Nanobody substitutions at a thioredoxin-dependent peroxiredoxin interface

Target, a thioredoxin-dependent peroxiredoxin (possibly just one domain): MGKNELNEGDKAPLFKLDSYNTGTIDLTEFRGQKIVLIFSRYFGCPICLLDLSTLMKRKIEIEDKGAKILYITQSGEKVAKEYIQKENIDFPVIPSSKDELYKEYGLGLMTAGAFTKVRSKLKEAMKLGIEHGEFEGWEKQGPGQFVVDEQGRIIHALKGWLDIDSLLTVL

Starting nanobody (VHH): QVQLVESGGGLVQPGRSLRLSCAASGYSRKIFLMAWYRQAPGKQRELVASILDFSLTDYADSVKGRFTISRDNGKNTVYLQMNSLKPEDTAVYYCNVNAEDYWGQGTQVTVSS

Structure prediction before any mutation:
């Protein structure tokens, strides 16, 4: 093993939280299982909704590799359940009761890399008729994605918008 | 009908300040992203600054530390505070909303000794 300097290779921060739609999620119970963690900002964010549409279309590519998807959001119960029903989301949608889970995964201010994509992603969302809903949570919160391996270690980390192709490289 | 009205430009000496405003009217959707662009004669329109509705900002390298973008919470209005102006800031300044292809007449900024 190299050094303790790498976010990849670290033990994934553990949590046990109630999801909005699939009961209690305890990350320790996923031993032997690859997990894809998707950290969104909030459901009213048009770019998050664009990414959710992409995720819903391509989730089978992840699931066919034997991975489970966990989707983390700052959105409250009312808003989240509305989107879960409307979009037929079947993977766990987990609230961060505060910004603590984002912080534990090293997610804070939107990165410069993510910011460079905001204009193009917003144009795409607008062309698809996606509208901005209500703001929820910390306004500056950046999104991210992680893959946790069968032993509970992070093998992929990206502080930015959804990139399914990069997830698939480690699944 | 979407209208973007820029104002606040003028002729100033180097080192002085200007504050630009832009009001968007007839835009029916919530505004997620507002931005300022500028275009000097014979050059391409370039991004100067952008702001997400959450107060996240980004700036072109040439204006960092001198320009500040902001927006009014209760209005579809975006501002650009331009300090320490240089001759190379001379351009017509345009605002933009949600990265759409709607443009106003712009406001001329001329920095000249």
């Amino acid at each position: 093993m190299g050094k303790n300097e790498l976010n990849e290779g670290d033990k994934a921060p553990l949590f046990k939280l109630d999801s909005y739609n699939t009961g209690t999620i305890d990350l320790t119970e996923f031993r032997g299982q690859k997990i894809v963690l998707i950290f969104s900002r909030y459901f009213g964010c048009p770019i998050c909704l664009l990414d959710l549409s992409t995720l819903m279309k391509r989730k089978i590519e992840i699931e066919d590799k034997g991975a489970k998807i966990l989707y983390i959001t700052q959105s409250g119960e009312k808003v989240a359940k509305e989107y879960i029903q409307k979009e037929n989301i079947d993977f766990p949608v987990i609230p961060s009761s505060k910004d603590e889970l984002y912080k534990e995964y090293g997610l804070g201010l939107m990165t410069a890399g993510a910011f460079t994509k905001v204009r193009s992603k917003l144009k795409e969302a607008m062309k698809l008729g996606i509208e901005h809903g209500e703001f929820e949570g910390w306004e500056k919160q950046g999104p991210g994605q992680f893959v946790v391996d069968e032993q509970g270690r992070i093998i992929h980390a990206l502080k930015g918008w959804l990139d399914i192709d990069s997830l698939l490289t480690v699944l | 009908q979407v209208q973007l009205v820029e104002s606040g430009g003028g002729l100033v000496q180097p080192g002085r300040s200007l504050r630009l405003s832009c009001a968007a009217s007839g835009y029916s959707r919530k505004i997620f992203l507002m931005a300022w662009y500028r275009q000097a004669p014979g050059k391409q329109r370039e991004l100067v600054a952008s702001i997400l509705d959450f107060s996240l900002t980004d700036y072109a390298d040439s204006v960092k530390g001198r320009f500040t973008i902001s927006r009014d919470n209760g209005k579809n209005t975006v501002y650009l505070q331009m300090n320490s102006l240089k001759p190379e800031d001379t351009a017509v300044y345009y605002c933009n909303v949600n990265a759409e292809d709607y443009w106003g007449q712009g406001t001329q900024v001329t920095v000249s000794s």

The site combines a largely hydrophobic helical face of the target (F115, V118, R119, L122, K123, M126), the nearby P46 and I47, and loops carrying M110, H132, E134, F135, E139 and K140. All three nanobody CDRs reach it. Numbering is sequential along each chain, with no antibody scheme. The structures and the effect of each change come from prediction, and none is measured. Each mutant is made from and compared with the parent, meaning the best design so far.

1. E100->Y changes a CDR3 glutamate that rests against target M126. Predicted affinity is lower. The tyrosine only grazes M126, while binder R29 leaves M126 to pair with target E131 and binder K30 loses its salt bridge to target E134. The rigid ring may fit this edge less well than a flexible chain.

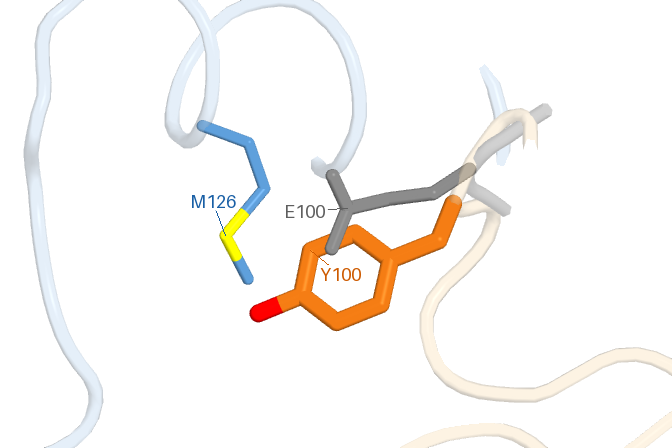
E100->Y near target M126, with the old side chain gray, the new one orange and target residues blue. Here and below, any dashes link polar atoms that lie close in one sampled model; only those that persist from model to model count as bonds in the text.

2. L33->I + D58->Y. In CDR1, L33 lies against target V118, R119 and L122; in CDR2, D58 meets target F115. The pair is computed to be unfavorable. Y58 still contacts F115, but I33 only brushes V118 and L122. Branching closer to the backbone may cost reach, though either substitution could be responsible.

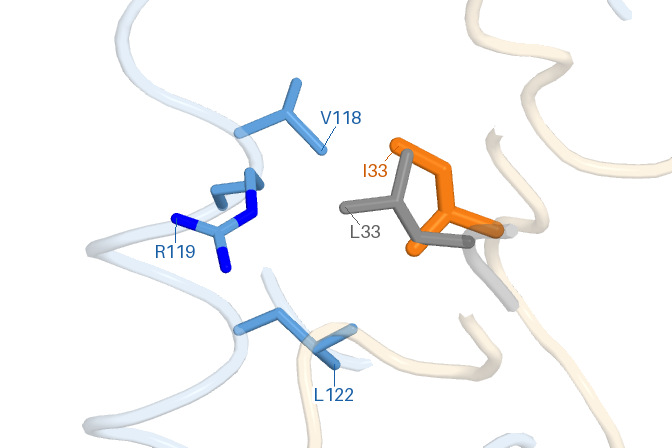
L33->I with target V118, R119 and L122.

3. N98->M replaces a CDR3 asparagine touching target L122 and M126. Predicted affinity is essentially unchanged, so the parent stays. Methionine keeps both partners, and binder R29 shifts from target M126 to E131. Extra hydrophobicity here apparently adds little.

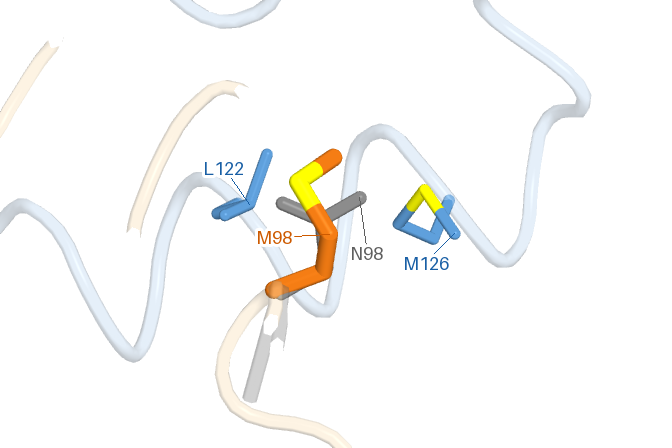
N98->M beside target L122 and M126.

4. L33->R puts a charge on the residue facing target V118, R119 and L122. This mutant is expected to be a much weaker binder. The prediction cannot place it reliably, plausibly because arginine brings a positive charge against hydrophobic side chains and next to another arginine.

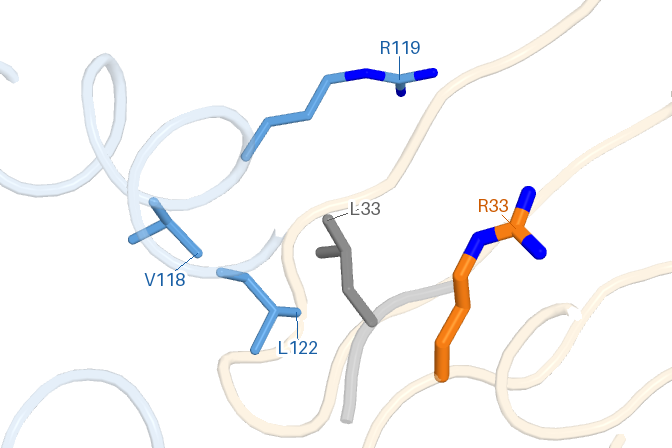
L33->R with target V118, R119 and L122.

5. R29->K + S55->G. R29 in CDR1 sits against target M126, and S55 in CDR2 skims target E139 and K140. Predicted affinity increases, and this becomes the parent. K29 touches M126 only lightly, and G55 has no consistent partner. Binder F32 trades target C45 and P46 for V118, binder F54 gains target K140, and binder K30 loses target E134. Glycine might let CDR2 settle differently, but the contacts do not clearly explain the gain or assign it to one substitution.

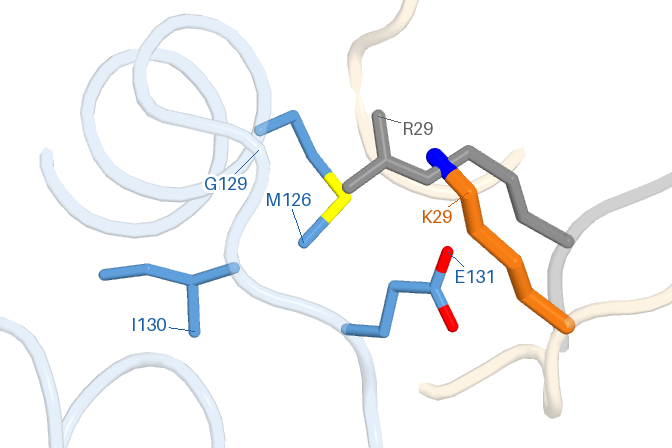
R29->K near target M126, G129, I130 and E131.

6. F54->L + N98->T. F54 in CDR2 now rests on target M110 and K140, and N98 in CDR3 on target L122 and M126. The mutant comes out far behind in the prediction, with no dependable binding geometry. Losing the aromatic ring could matter, as could the branched threonine; this pair cannot separate them.

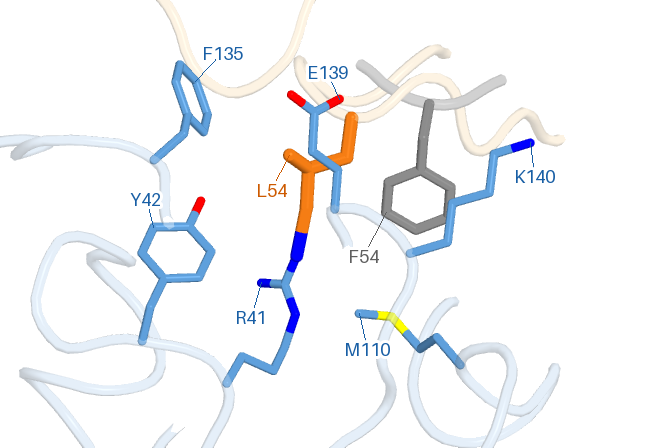
F54->L among target Y42, M110, F135, E139 and K140.

7. F54->H alone changes the ring that contacts target M110 and K140. Predicted affinity decreases sharply. Histidine keeps K140 but not M110, and binder N98 loses target L122. A smaller, polar ring seems a poor replacement for phenylalanine's hydrophobic surface.

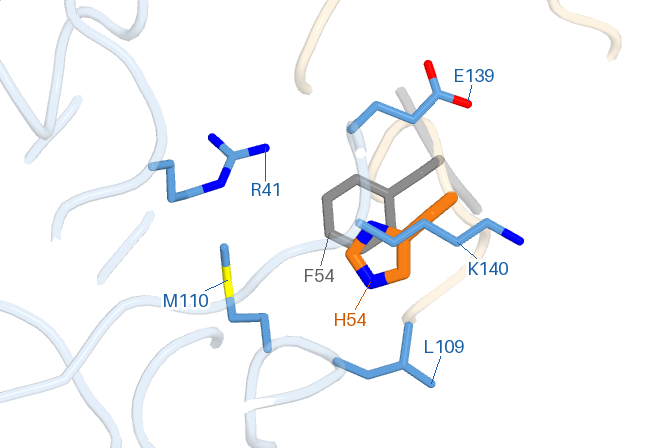
F54->H with target M110, E139 and K140.

8. D53->E + F54->Y alters adjacent CDR2 residues: D53 lightly touches target H132 and F135, and F54 lies on target M110 and K140. The combination is computed to be unfavorable. E53 only grazes H132, Y54 moves over to target F135 and E139, and binder F32 exchanges target V118 for P46. The added hydroxyl may displace the ring, although the longer acid could also contribute.

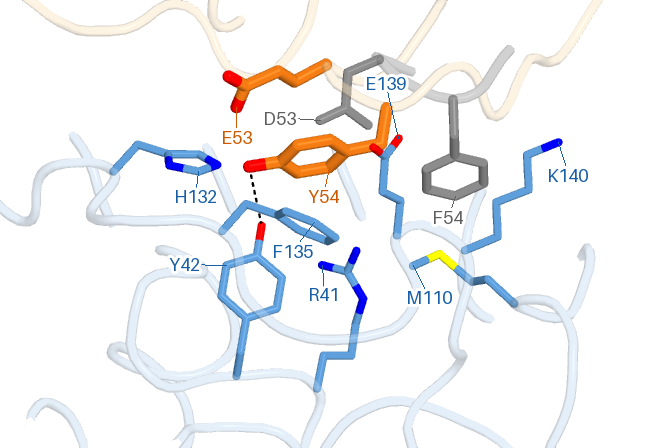
D53->E + F54->Y with target M110, H132, F135, E139 and K140.

9. F54->Y + D58->N adds a hydroxyl to the ring on target M110 and K140 and neutralizes the aspartate beside target F115. Predicted affinity is much lower, and no trustworthy complex emerges. Tyrosine is common to this mutant and the previous one, which casts suspicion on it, but the lost charge may matter too.

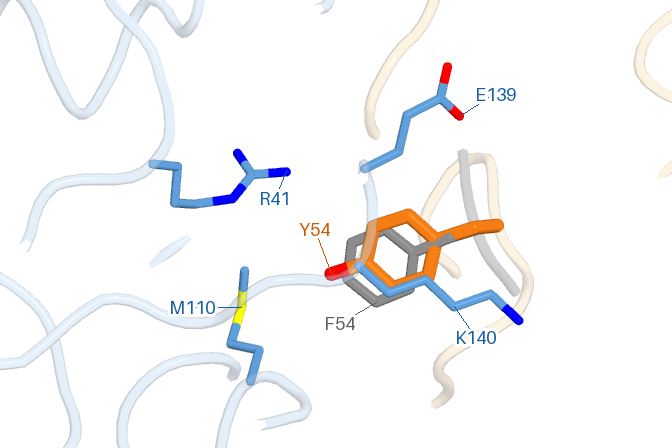
F54->Y near target R41, M110, E139 and K140.

10. F32->N swaps the CDR1 ring touching target V118, L122 and H132 for a small amide. The mutant is expected to be a far weaker binder. Its placement is uncertain, probably because a short polar side chain cannot fill this largely hydrophobic space.

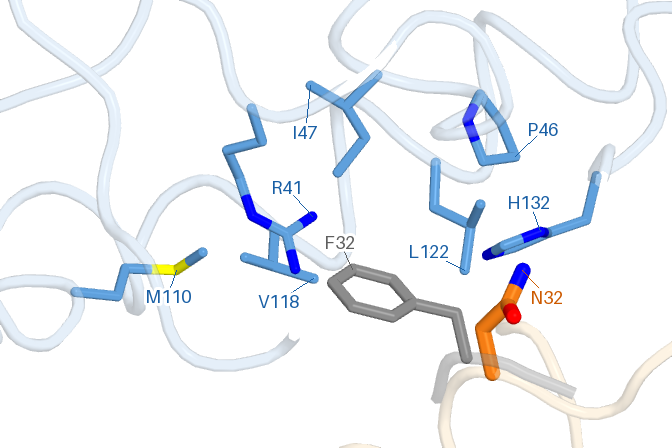
F32->N among target P46, I47, V118, L122 and H132.

11. D53->E, now alone, lengthens the acid that skims target H132 and F135. Predicted affinity is higher, and E53 is carried forward. It hydrogen-bonds to H132 and sits snugly against both H132 and F135, so one extra methylene appears to supply the needed reach. This also points to Y54 as the liability in mutant 8.

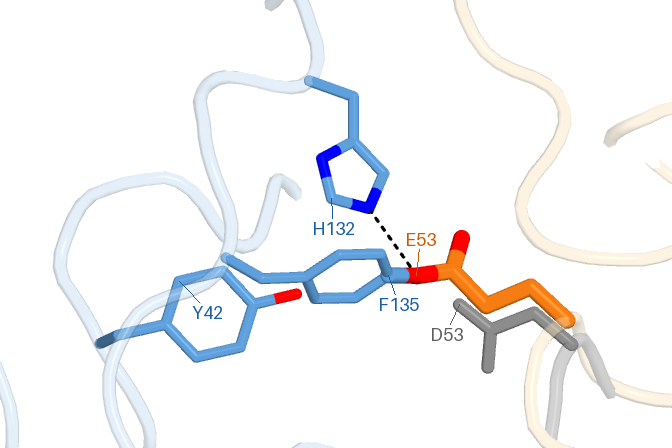
D53->E with target Y42, H132 and F135.

12. T57->D changes a CDR2 residue in marginal contact with target F115. The prediction comes out about level, and the parent is kept. Aspartate is just as peripheral, which may be why its charge is tolerated.

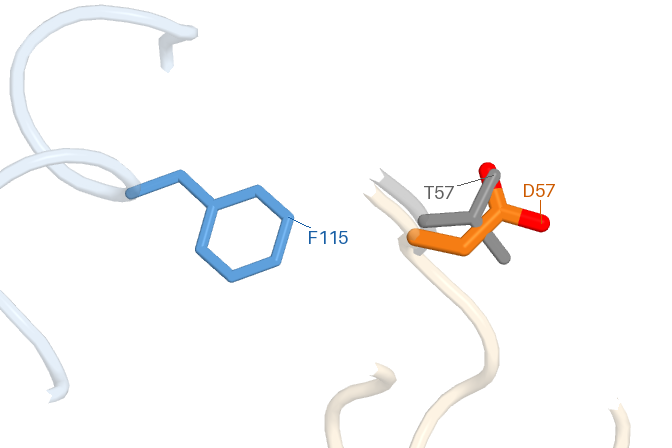
T57->D near target F115.

13. L33->I + T57->V. L33 now contacts target R119 and L122, while T57 brushes target F115. Predicted affinity decreases. I33 retains only R119, and V57 remains peripheral. Binder K29 gains target M126, and binder A99 loses target K123. Both I33 mutants loosen the contact with L122, suggesting that leucine's shape matters, though isoleucine is never tested alone.

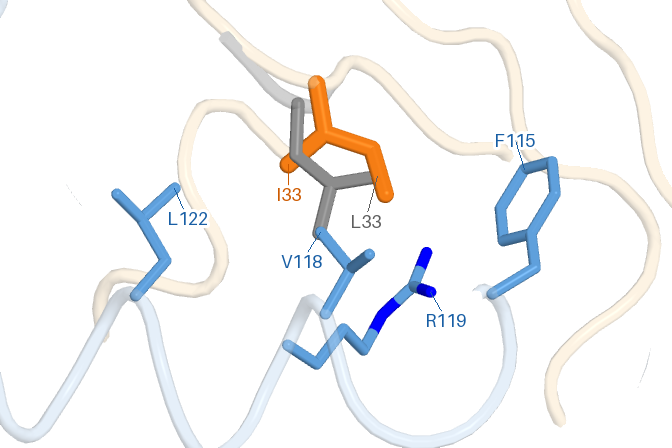
L33->I with target F115, V118, R119 and L122.

14. L33->G + L56->P removes two leucines, one in CDR1 against target R119 and L122, the other in CDR2 against target M110 and F115. This is computed to be strongly unfavorable, and no reliable docking results. Glycine offers no side chain and proline constrains the backbone, so either could undo the hydrophobic fit.

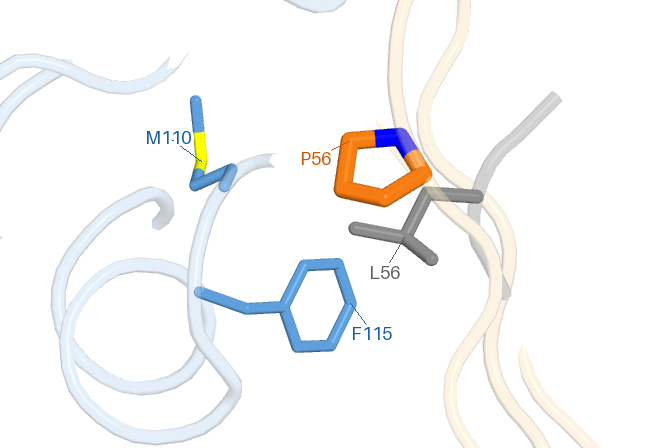
L56->P beside target M110 and F115.

15. F32->M puts a flexible hydrophobic chain where the ring meets target V118, L122 and H132. The mutant comes out ahead in the prediction and becomes the parent. M32 keeps L122 and reaches target P46 and I47. Binder framework residue L47 gains target R119, while binder L52 loses target M110. Methionine probably adapts better to this space while keeping the nonpolar character that asparagine lacks.

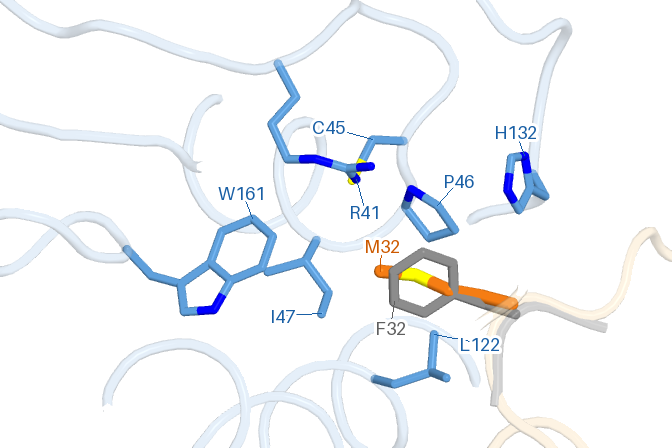
F32->M among target C45, P46, I47, L122 and H132.

16. E53->Y replaces the glutamate hydrogen-bonded to target H132. Predicted affinity is far lower. Tyrosine lies against target F135 and E139 instead. Binder M32 loses target P46, binder L52 loses target V118, and binder Y37 loses a hydrogen bond to target R119. The bulky ring seems both to forfeit the H132 bond and to unsettle the wider interface.

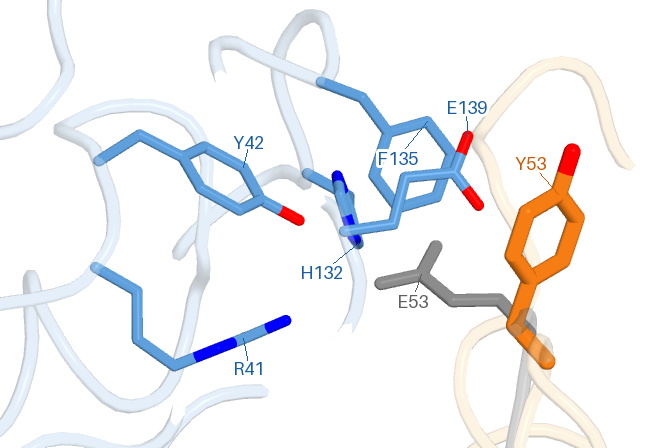
E53->Y with target Y42, H132, F135 and E139.

17. L56->I changes the branching of the CDR2 leucine on target F115. The mutant is expected to be a weaker binder. I56 keeps F115 and adds target L109 and K140, but target M110 passes from binder F54 to binder L52, and F54 picks up target F135. Disturbing F54 may outweigh the added contacts.

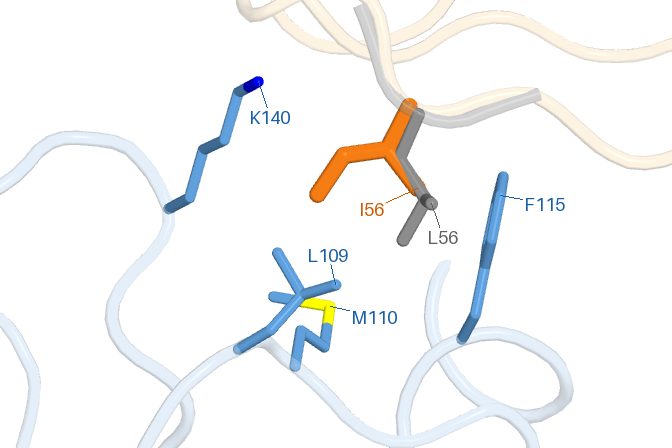
L56->I with target L109, M110, F115 and K140.

18. K30->R + L33->P. In CDR1, K30 touches target H132 and is again salt-bridged to target E134, while L33 rests on target R119 and L122. The pair comes out far behind in the prediction, without a credible bound arrangement. Arginine preserves the charge, so proline is the likelier culprit, though neither is isolated.

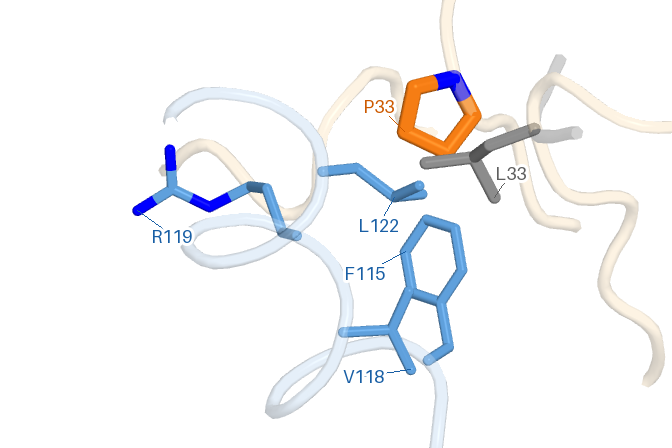
L33->P with target F115, V118, R119 and L122.

The best design overall is mutant 15, carrying R29->K + F32->M + D53->E + S55->G. Its modelled interface is confident, and its predicted affinity is much higher than that of the starting nanobody.

Final sequence: QVQLVESGGGLVQPGRSLRLSCAASGYSKKIMLMAWYRQAPGKQRELVASILEFGLTDYADSVKGRFTISRDNGKNTVYLQMNSLKPEDTAVYYCNVNAEDYWGQGTQVTVSS

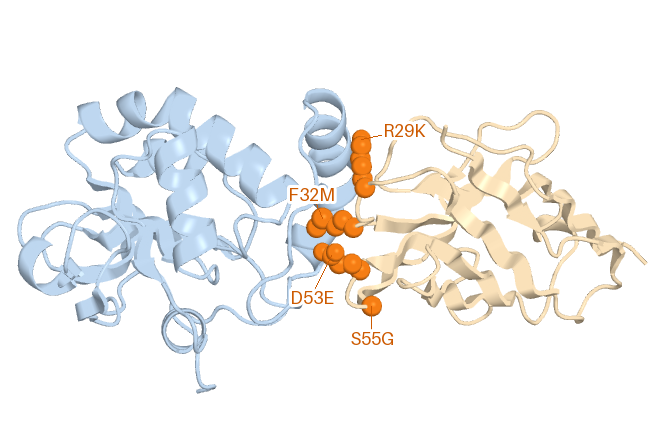
The final complex, with the target pale blue, the binder pale orange and side chains that differ from the start as orange spheres.

Against this target, the predictions favor well-shaped hydrophobic side chains bordered by specific polar contacts. In CDR1, that means a flexible methionine at 32 for target P46, I47 and L122, and leucine at 33 for target R119 and L122. In CDR2, they favor phenylalanine at 54 against target M110, E139 and K140, leucine at 56 on target F115, and a glutamate at 53 long enough to hydrogen-bond to target H132. Binder L52 on target F115 and V118, binder K30 paired with target E134, and the framework contacts with target R119 complete the modelled grip, though their individual contributions are untested. Binder positions 57 and 98 each tolerate the one substitution tried there alone.

The predictions disfavor a small polar residue at binder position 32, a positive charge at 33, polar rings at 54, and tyrosine at 53 or 100. Even isoleucine for leucine fares worse at 56, and probably at 33, so matching the target's shape appears to matter more than simply adding contacts.